Student: Which surface of the target does this nanobody cover? The target is a plasmid stabilization system protein from Asticcacaulis.

Target sequence: MAEYLFEFTPVARREVIEASRWYASKNPRLGRRFNQQVTDVLADICRSPFRNAEVQSGLRRARLADFPYHLYYRLEDRTLYVAAVLHTRRNPSAWKKRE

Starting nanobody: QVQLVESGGALVQPGGSLRLSCAASGFTSSDALMNWYRQAPGKEREWVAYIHSDGAFKSYEDSVKGRFTISRDDARNTVYLQMNSLKPEDTAVYYCAKTELDVDFGIKISWGQGTQVTVSS

Co-folded model of the target and the binder:
Amino acid sequence: MAEYLFEFTPVARREVIEASRWYASKNPRLGRRFNQQVTDVLADICRSPFRNAEVQSGLRRARLADFPYHLYYRLEDRTLYVAAVLHTRRNPSAWKKRE
Amino acid sequence: QVQLVESGGALVQPGGSLRLSCAASGFTSSDALMNWYRQAPGKEREWVAYIHSDGAFKSYEDSVKGRFTISRDDARNTVYLQMNSLKPEDTAVYYCAKTELDVDFGIKISWGQGTQVTVSS
Repeated sequence: MAEYLFEFTPVARREVIEASRWYASKNPRLGRRFNQQVTDVLADICRSPFRNAEVQSGLRRARLADFPYHLYYRLEDRTLYVAAVLHTRRNPSAWKKRE
Repeated sequence: QVQLVESGGALVQPGGSLRLSCAASGFTSSDALMNWYRQAPGKEREWVAYIHSDGAFKSYEDSVKGRFTISRDDARNTVYLQMNSLKPEDTAVYYCAKTELDVDFGIKISWGQGTQVTVSS
């Protein structure tokens, strides 16, 4: 059984915190639900990191169940790197400048 | 303050069944990703199952699929692990765990104290 560690890149961490704070400003419960679904998605990824198809070389995408956000990640060795957390309407090609 | 208290561990014969309970306090268990882990003597702690915060999805380690069922009773703020068709290799201390993101989006795992399950003839 494989065990994976995961980390947010500095940019992705900023993105997820900003999204979380935005939802919390509307309703604190909504902010908590957002954070919990990020946790749920990360757990799913750790169990089956290759289930999600690549959207470009080495980069995979997962979606939150109840929020219009994609979580983009790479697997390097035993670590899952969350590279971006973006609203579904945003273009992932713009994020290349962040690496 | 988050507290998790496991119970229900016992000595059972192979083929037997047990139901483990994890009483949660300091948070609402239906608002959290809840897990069961186990640690056999001399081995690393390994993941067994989780239930999503919304309860809509559950996942199991391959060796327990079809035999173990994770569930939640929101009224009692309690998570369960129903274990059927137990085998000697299921012998371990079983831990309930809450996985969450802290304010800086680091991973935080809160652990219970564990309950011993022994499967032996």

Tutor: It covers a mostly helical surface with an adjoining strand. CDR2 faces the target's acidic Asp40 and Asp44, CDR1 lies by Gln36 and Thr39, and CDR3 reaches a nonpolar patch including Phe6, Phe8 and Val38. Numbering is sequential along each chain, with no antibody scheme. All structures and binding effects here are computed rather than measured, and may be mistaken.

Student: With the starting nanobody as the working design, what does Ser53Asn/Phe105Val do?

Tutor: It is predicted to be very harmful, leaving no reliable pose. The binder's Ser53 hydrogen-bonds to target Asp40, while Phe105 rests against target Phe8, Val16, Ile17, Ser20 and Asn35. Asparagine may crowd the first site, or valine may underfill the second.

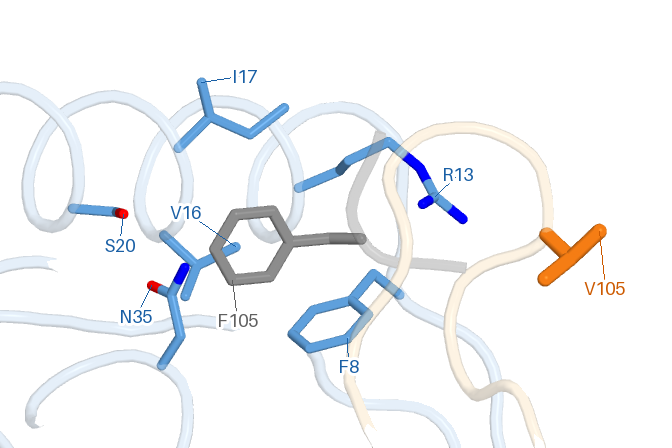
Phe105Val laid onto the earlier pose, with the old side chain gray, the new one orange and target residues, including Phe8, Val16 and Ile17, blue. Only one of the repeated predictions is pictured each time, with dashes for its possible hydrogen bonds; the text follows the consensus of the predictions, so the two can differ.

Student: What about Tyr50Met/Asp54Ser in CDR2?

Tutor: That is expected to hurt badly, and the binder cannot be placed with confidence. Serine removes a negative charge near target Asp40 and Asp66, but methionine lacks the hydroxyl that bonds Tyr50 to target Asp44 and the ring that meets Ala43 and Arg47. Losing tyrosine is a plausible cause, though the edits are not separated.

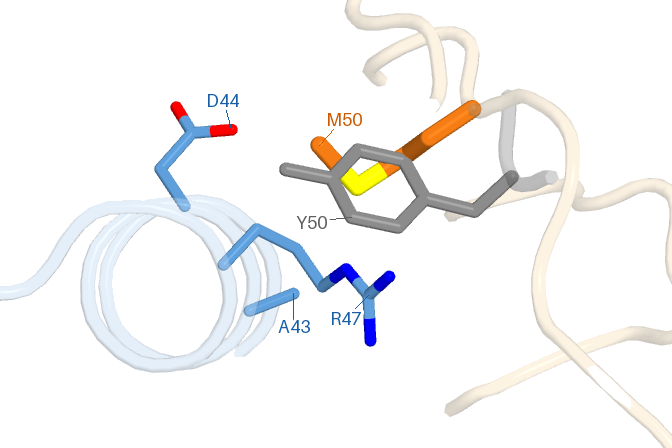
Tyr50Met beside target Ala43, Asp44 and Arg47.

Student: And Leu101Thr in CDR3?

Tutor: This edit alone is predicted to destabilize the complex severely. Leu101 packs against target Val38, whereas threonine yields no dependable pose. A shorter, more polar side chain probably fills this greasy spot poorly.

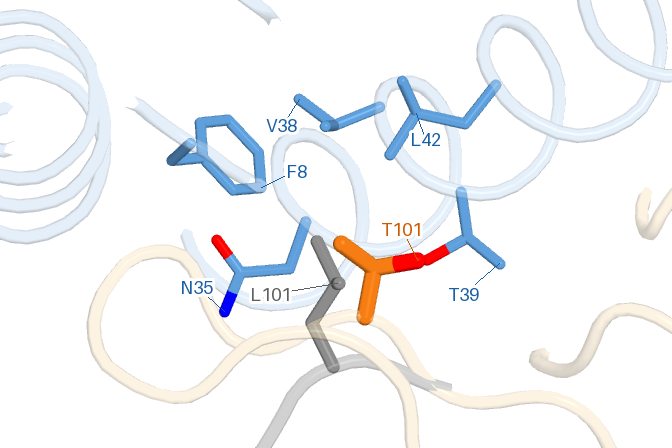
Leu101Thr laid onto the earlier pose, near target Phe8, Val38 and Leu42.

Student: How does Gly106Thr fare?

Tutor: It is predicted to be harmless, without benefit. Neither residue holds a steady target contact. Elsewhere, binder His52 gains packing with target Asp44 and binder Thr99 loses it with Thr39. The working design is still the start.

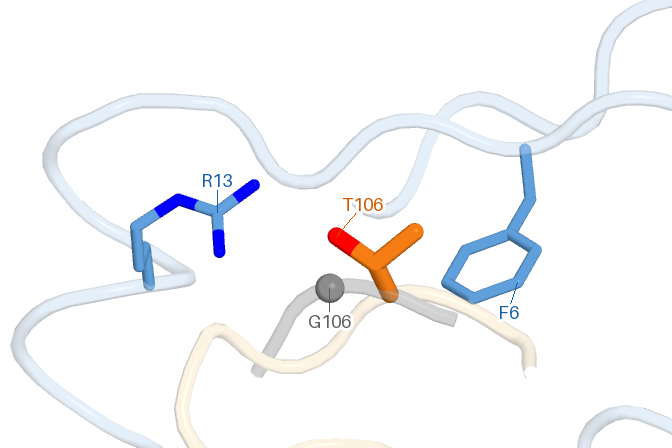
Gly106Thr with target Phe6 and Arg13.

Student: What happens with Ile107Trp?

Tutor: It is predicted to be helpful, and joins the working design. Isoleucine meets only target Phe6, while tryptophan also reaches Met1, Leu42 and Ala43, so its broad ring probably covers more nonpolar surface in this pose. The loop adjusts too: Val103 gains target Phe8 and Arg13, and Leu101 moves from target Val38 to Thr39, which Thr99 leaves.

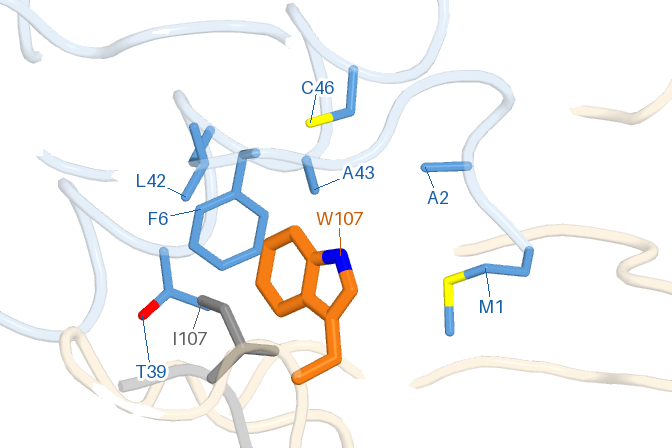
Ile107Trp among target Met1, Phe6, Leu42 and Ala43.

Student: And Tyr50Asn/His52Asp?

Tutor: The pair is expected to hurt greatly, with no credible pose resulting. Both original residues hydrogen-bond to target Asp44. Asparagine may be too short to replace tyrosine, and aspartate would bring negative charge toward target Asp40 and Asp44.

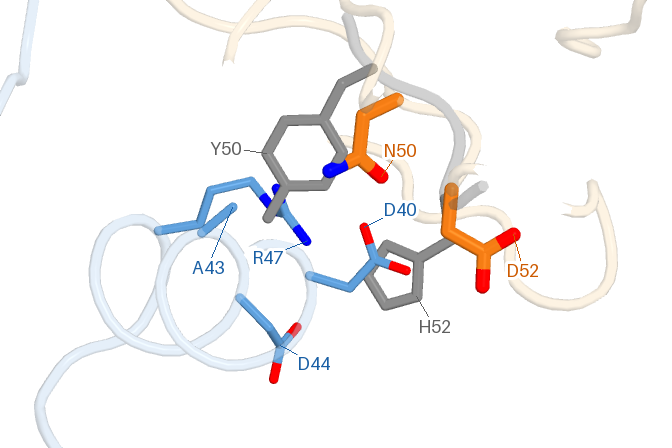
Tyr50Asn/His52Asp facing target Asp40, Ala43, Asp44 and Arg47.

Student: What does Phe105Trp do?

Tutor: It is predicted to be neutral, so phenylalanine stays. In the working design with Trp107, Phe105 no longer has a lasting target contact, and its replacement has none either. A new hydrogen bond from Trp107 to target Glu3 brings no evident advantage.

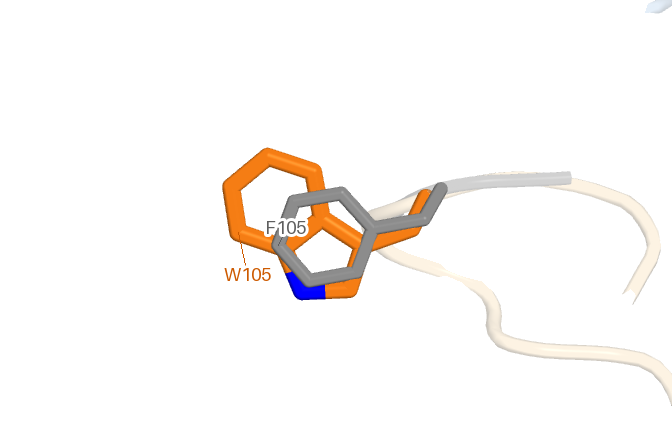
Phe105Trp, with no target residue close enough to be drawn.

Student: How about His52Arg/Ser53Gln?

Tutor: This variant is predicted to destabilize the complex sharply. Arg52 forms salt bridges with target Asp40 and Asp44, replacing histidine's hydrogen bond to Asp44. Gln53 leans on target Gln36 but loses serine's backbone and side-chain bonds to Asp40. Opposite charge apparently cannot substitute for the close fit of the original pair.

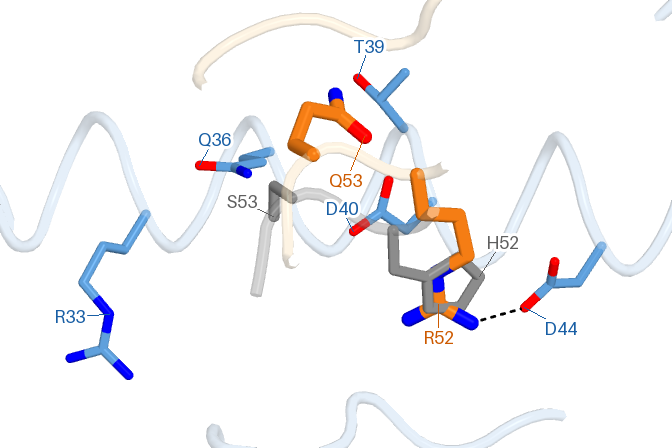
His52Arg/Ser53Gln near target Gln36, Asp40 and Asp44.

Student: And Ala56Gly/Phe57Arg?

Tutor: Together they are expected to help, and both are carried forward. Position 56 has no steady target contact before or after. Phe57 packs against target Asp44, whereas Arg57 only grazes Asp44 and Ala65, and binder Trp107 gains a hydrogen bond to Glu3. These contacts do not clearly explain the gain.

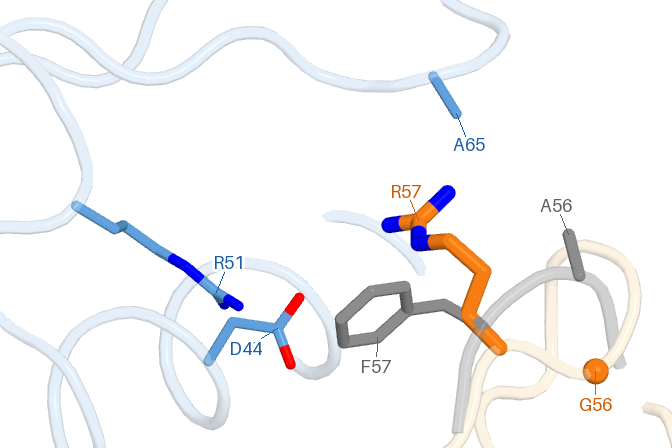
Ala56Gly/Phe57Arg with target Asp44, Arg51 and Ala65.

Student: What if Arg57Phe reverses half of that?

Tutor: The reversal is predicted to be harmless. Phenylalanine regains target Asp44, binder Asp31 bonds through its backbone to Gln36, and Trp107 loses its bond to Glu3. This points to Gly56 as the source of the earlier gain, perhaps through backbone flexibility. The working design keeps Arg57.

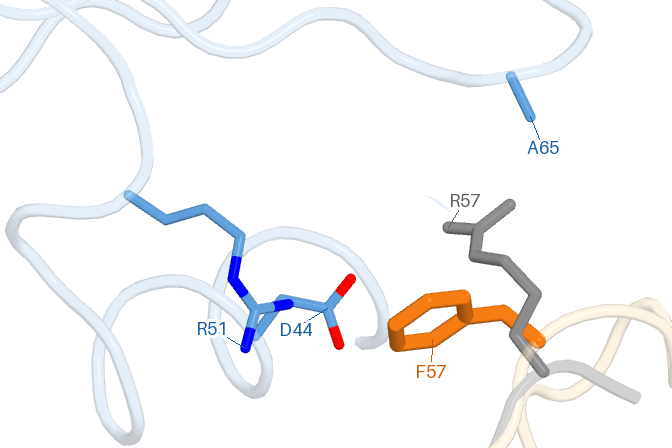
Arg57Phe with target Asp44, Arg51 and Ala65.

Student: What comes of Tyr50Thr/Asp54Asn?

Tutor: It is predicted to be very harmful. Thr50 merely brushes target Arg47, losing tyrosine's packing and its hydrogen bonds to Ala43 and Asp44. Asn54 sheds the like charge near target Asp40, but also a backbone bond to it and packing against Gln37. CDR2 seems to lose much of its grip.

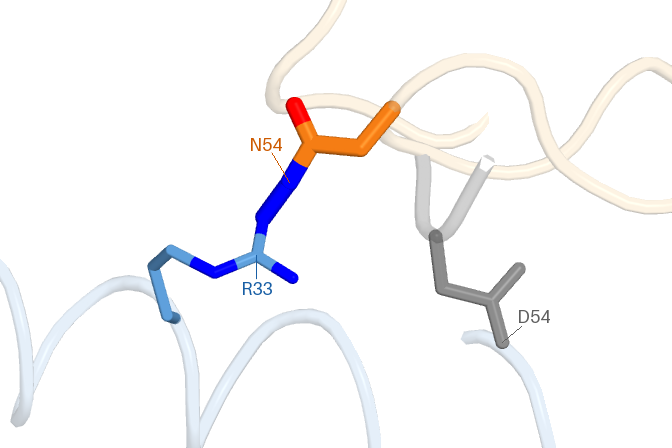
Asp54Asn near target Arg33, with the old binder laid onto the new pose.

Student: And Leu33Asn/Gly106Leu?

Tutor: These edits are expected to hurt severely, and the pose becomes uncertain. Leu33 in CDR1 sits against target Thr39, while Gly106 skims target Phe6. Asparagine may spoil the first contact, or leucine may crowd the second.

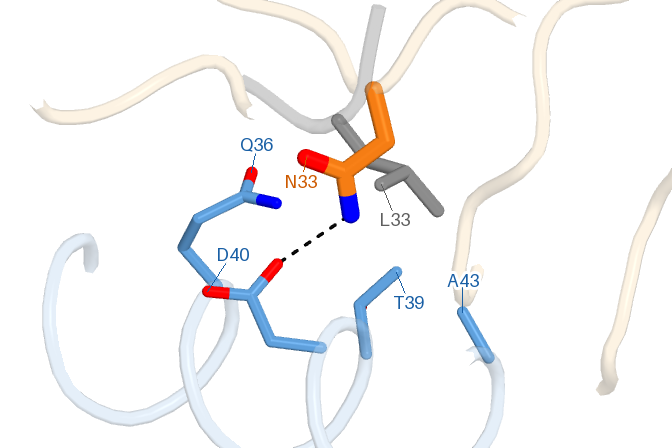
Leu33Asn beside target Gln36, Thr39, Asp40 and Ala43.

Student: How does His52Tyr/Ser53Asp fare?

Tutor: It is predicted to destabilize the complex greatly, leaving no trustworthy pose. His52 and Ser53 hydrogen-bond to target Asp44 and Asp40, respectively. Tyrosine is bulkier than histidine, and Asp53 would probably be repelled by Asp40.

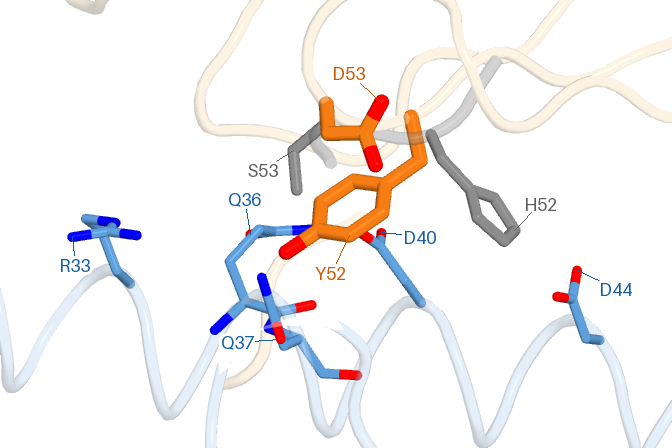
His52Tyr/Ser53Asp laid onto the earlier pose, near target Gln36, Asp40 and Asp44.

Student: What about Asp54Lys?

Tutor: Lysine is predicted to stabilize the complex, and enters the working design. Asp54 touches target Gln37 and bonds through its backbone to Asp40, but puts two negative charges close together. Lys54 instead lies against target Arg33, and binder His52 gains a bond to the Asp40 backbone. Relief of repulsion is a likely reason, although removing this charge does not rescue the variants lacking Tyr50.

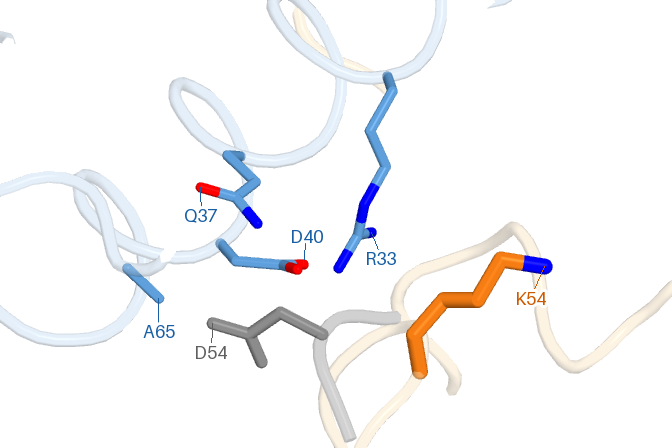
Asp54Lys among target Arg33, Gln37, Asp40 and Ala65.

Student: And Phe105Trp in this working design?

Tutor: Again it is expected to make little difference, and is not kept. Neither ring engages the target consistently.

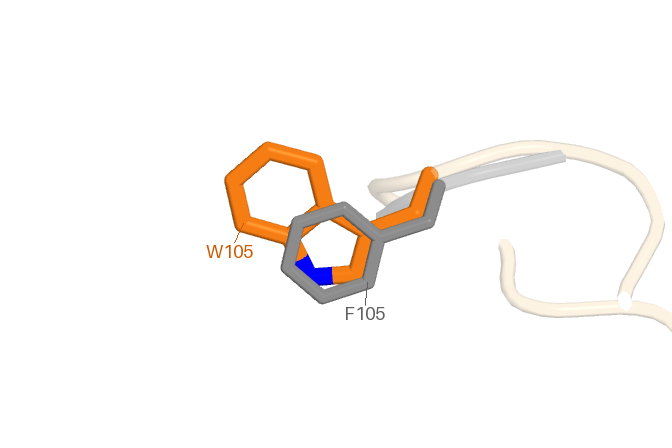
Phe105Trp, with no target residue near enough to show.

Student: What does Leu33Asn/Lys54Asp do?

Tutor: The combination is predicted to be highly harmful, with no convincing pose. It replaces the lysine lying against target Arg33 with the earlier acid, and the leucine lightly touching Gln36, Thr39, Asp40 and Ala43 with a polar group. Both variants containing Asn33 fare badly, which casts suspicion on it without isolating it.

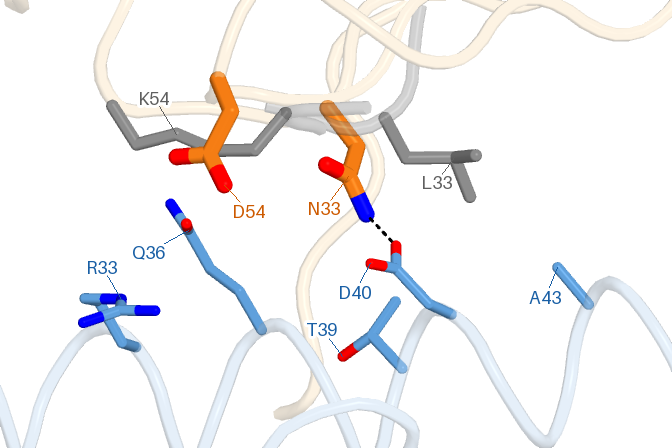
Leu33Asn/Lys54Asp near target Arg33, Thr39 and Asp40.

Student: How about Val103Glu/Trp107Leu?

Tutor: That is predicted to be harmless, though it is not adopted. Val103 packs against target Phe8, Arg13 and Ile17, while glutamate only grazes Ile17. Leu107 keeps target Phe6 but loses Leu42 and Ala43. The pose shifts, and new contacts may compensate: binder Leu33 meets Ala43, Leu101 meets Val38, and Asp104 trades its salt bridge with target Arg13 for a backbone hydrogen bond.

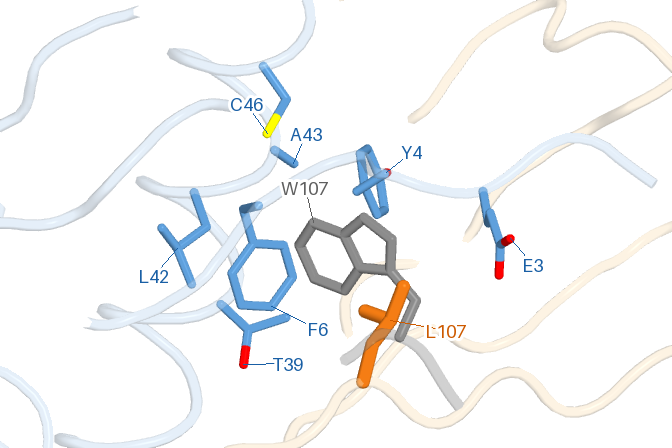
Trp107Leu among target Phe6, Leu42 and Ala43.

Student: And Ser29Val/Asp104Gln?

Tutor: This pair is expected to help, and both edits are kept. Position 29 has no steady target contact either way. Gln104 gives up the salt bridge to target Arg13 and scarcely touches it, while binder Leu101 gains packing against Val38. The contacts leave the gain largely unexplained, and neither edit can take sole credit.

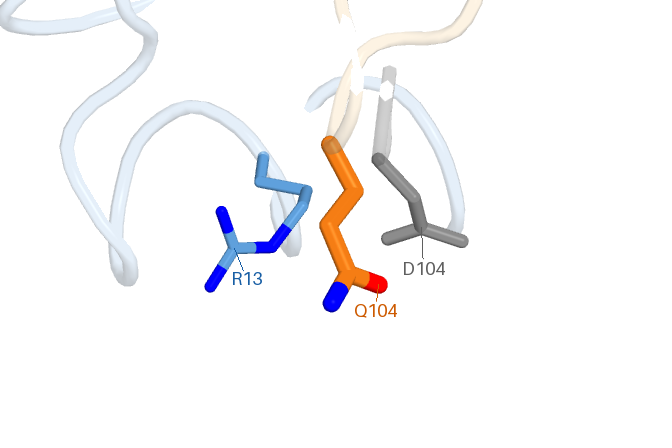
Asp104Gln beside target Arg13.

Student: What happens with His52Tyr/Thr99Asn?

Tutor: It is predicted to be strongly harmful. Tyr52 keeps the bond to target Asp40's backbone and packs against Asp40 and Asp44, but loses histidine's hydrogen bond to Asp44. Position 99 only brushes target Thr39 in either form, so the lost bond is a plausible, unproven cause.

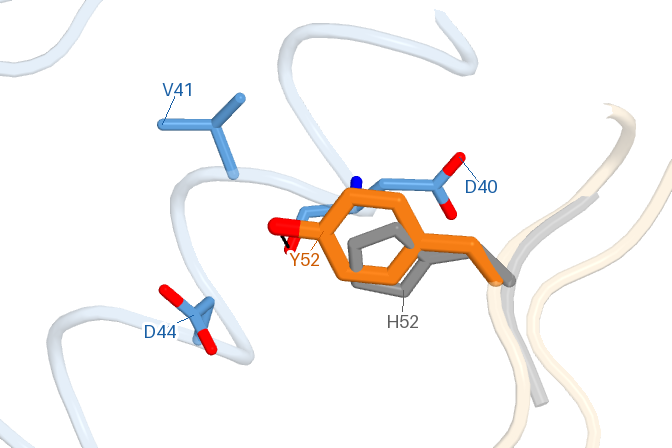
His52Tyr beside target Asp40, Val41 and Asp44.

Student: Which design comes out best overall?

Tutor: The working design carrying Ser29Val/Asp54Lys/Ala56Gly/Phe57Arg/Asp104Gln/Ile107Trp. It is predicted to be far better than the start, with a confidently modelled interface.

Final nanobody: QVQLVESGGALVQPGGSLRLSCAASGFTVSDALMNWYRQAPGKEREWVAYIHSKGGRKSYEDSVKGRFTISRDDARNTVYLQMNSLKPEDTAVYYCAKTELDVQFGWKISWGQGTQVTVSS

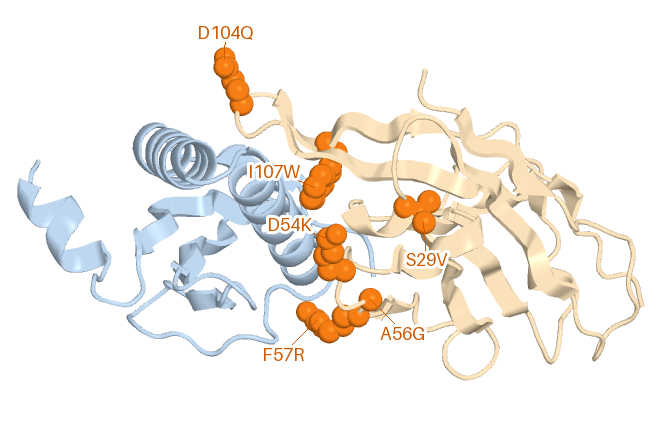
The whole final complex, with the target pale blue, the binder pale orange and side chains that differ from the start as orange spheres.

Student: So what does this target want from a binder?

Tutor: The predictions favor precise hydrogen bonding to its Asp40 and Asp44, supplied by binder Tyr50, His52 and the small Ser53. Nearby they prefer lysine to aspartate at 54, and probably glycine at 56. Arg57 forms a salt bridge with target Asp44 in the final model, though phenylalanine does about as well where compared.

They also favor nonpolar cover. Binder Leu101 lies against target Phe6, Phe8, Val38, Thr39 and Leu42, Val103 against Phe8, Arg13, Val16 and Ile17, and Trp107 against Phe6, Leu42 and Ala43. Binder Leu33 and Trp47 add packing with Thr39 and Arg47, respectively. Positions 103 and 107 allow some latitude if the pose adjusts.

The predictions argue against threonine at 101 and, from paired edits only, against shrinking Tyr50, replacing His52, enlarging Ser53 or putting asparagine at 33.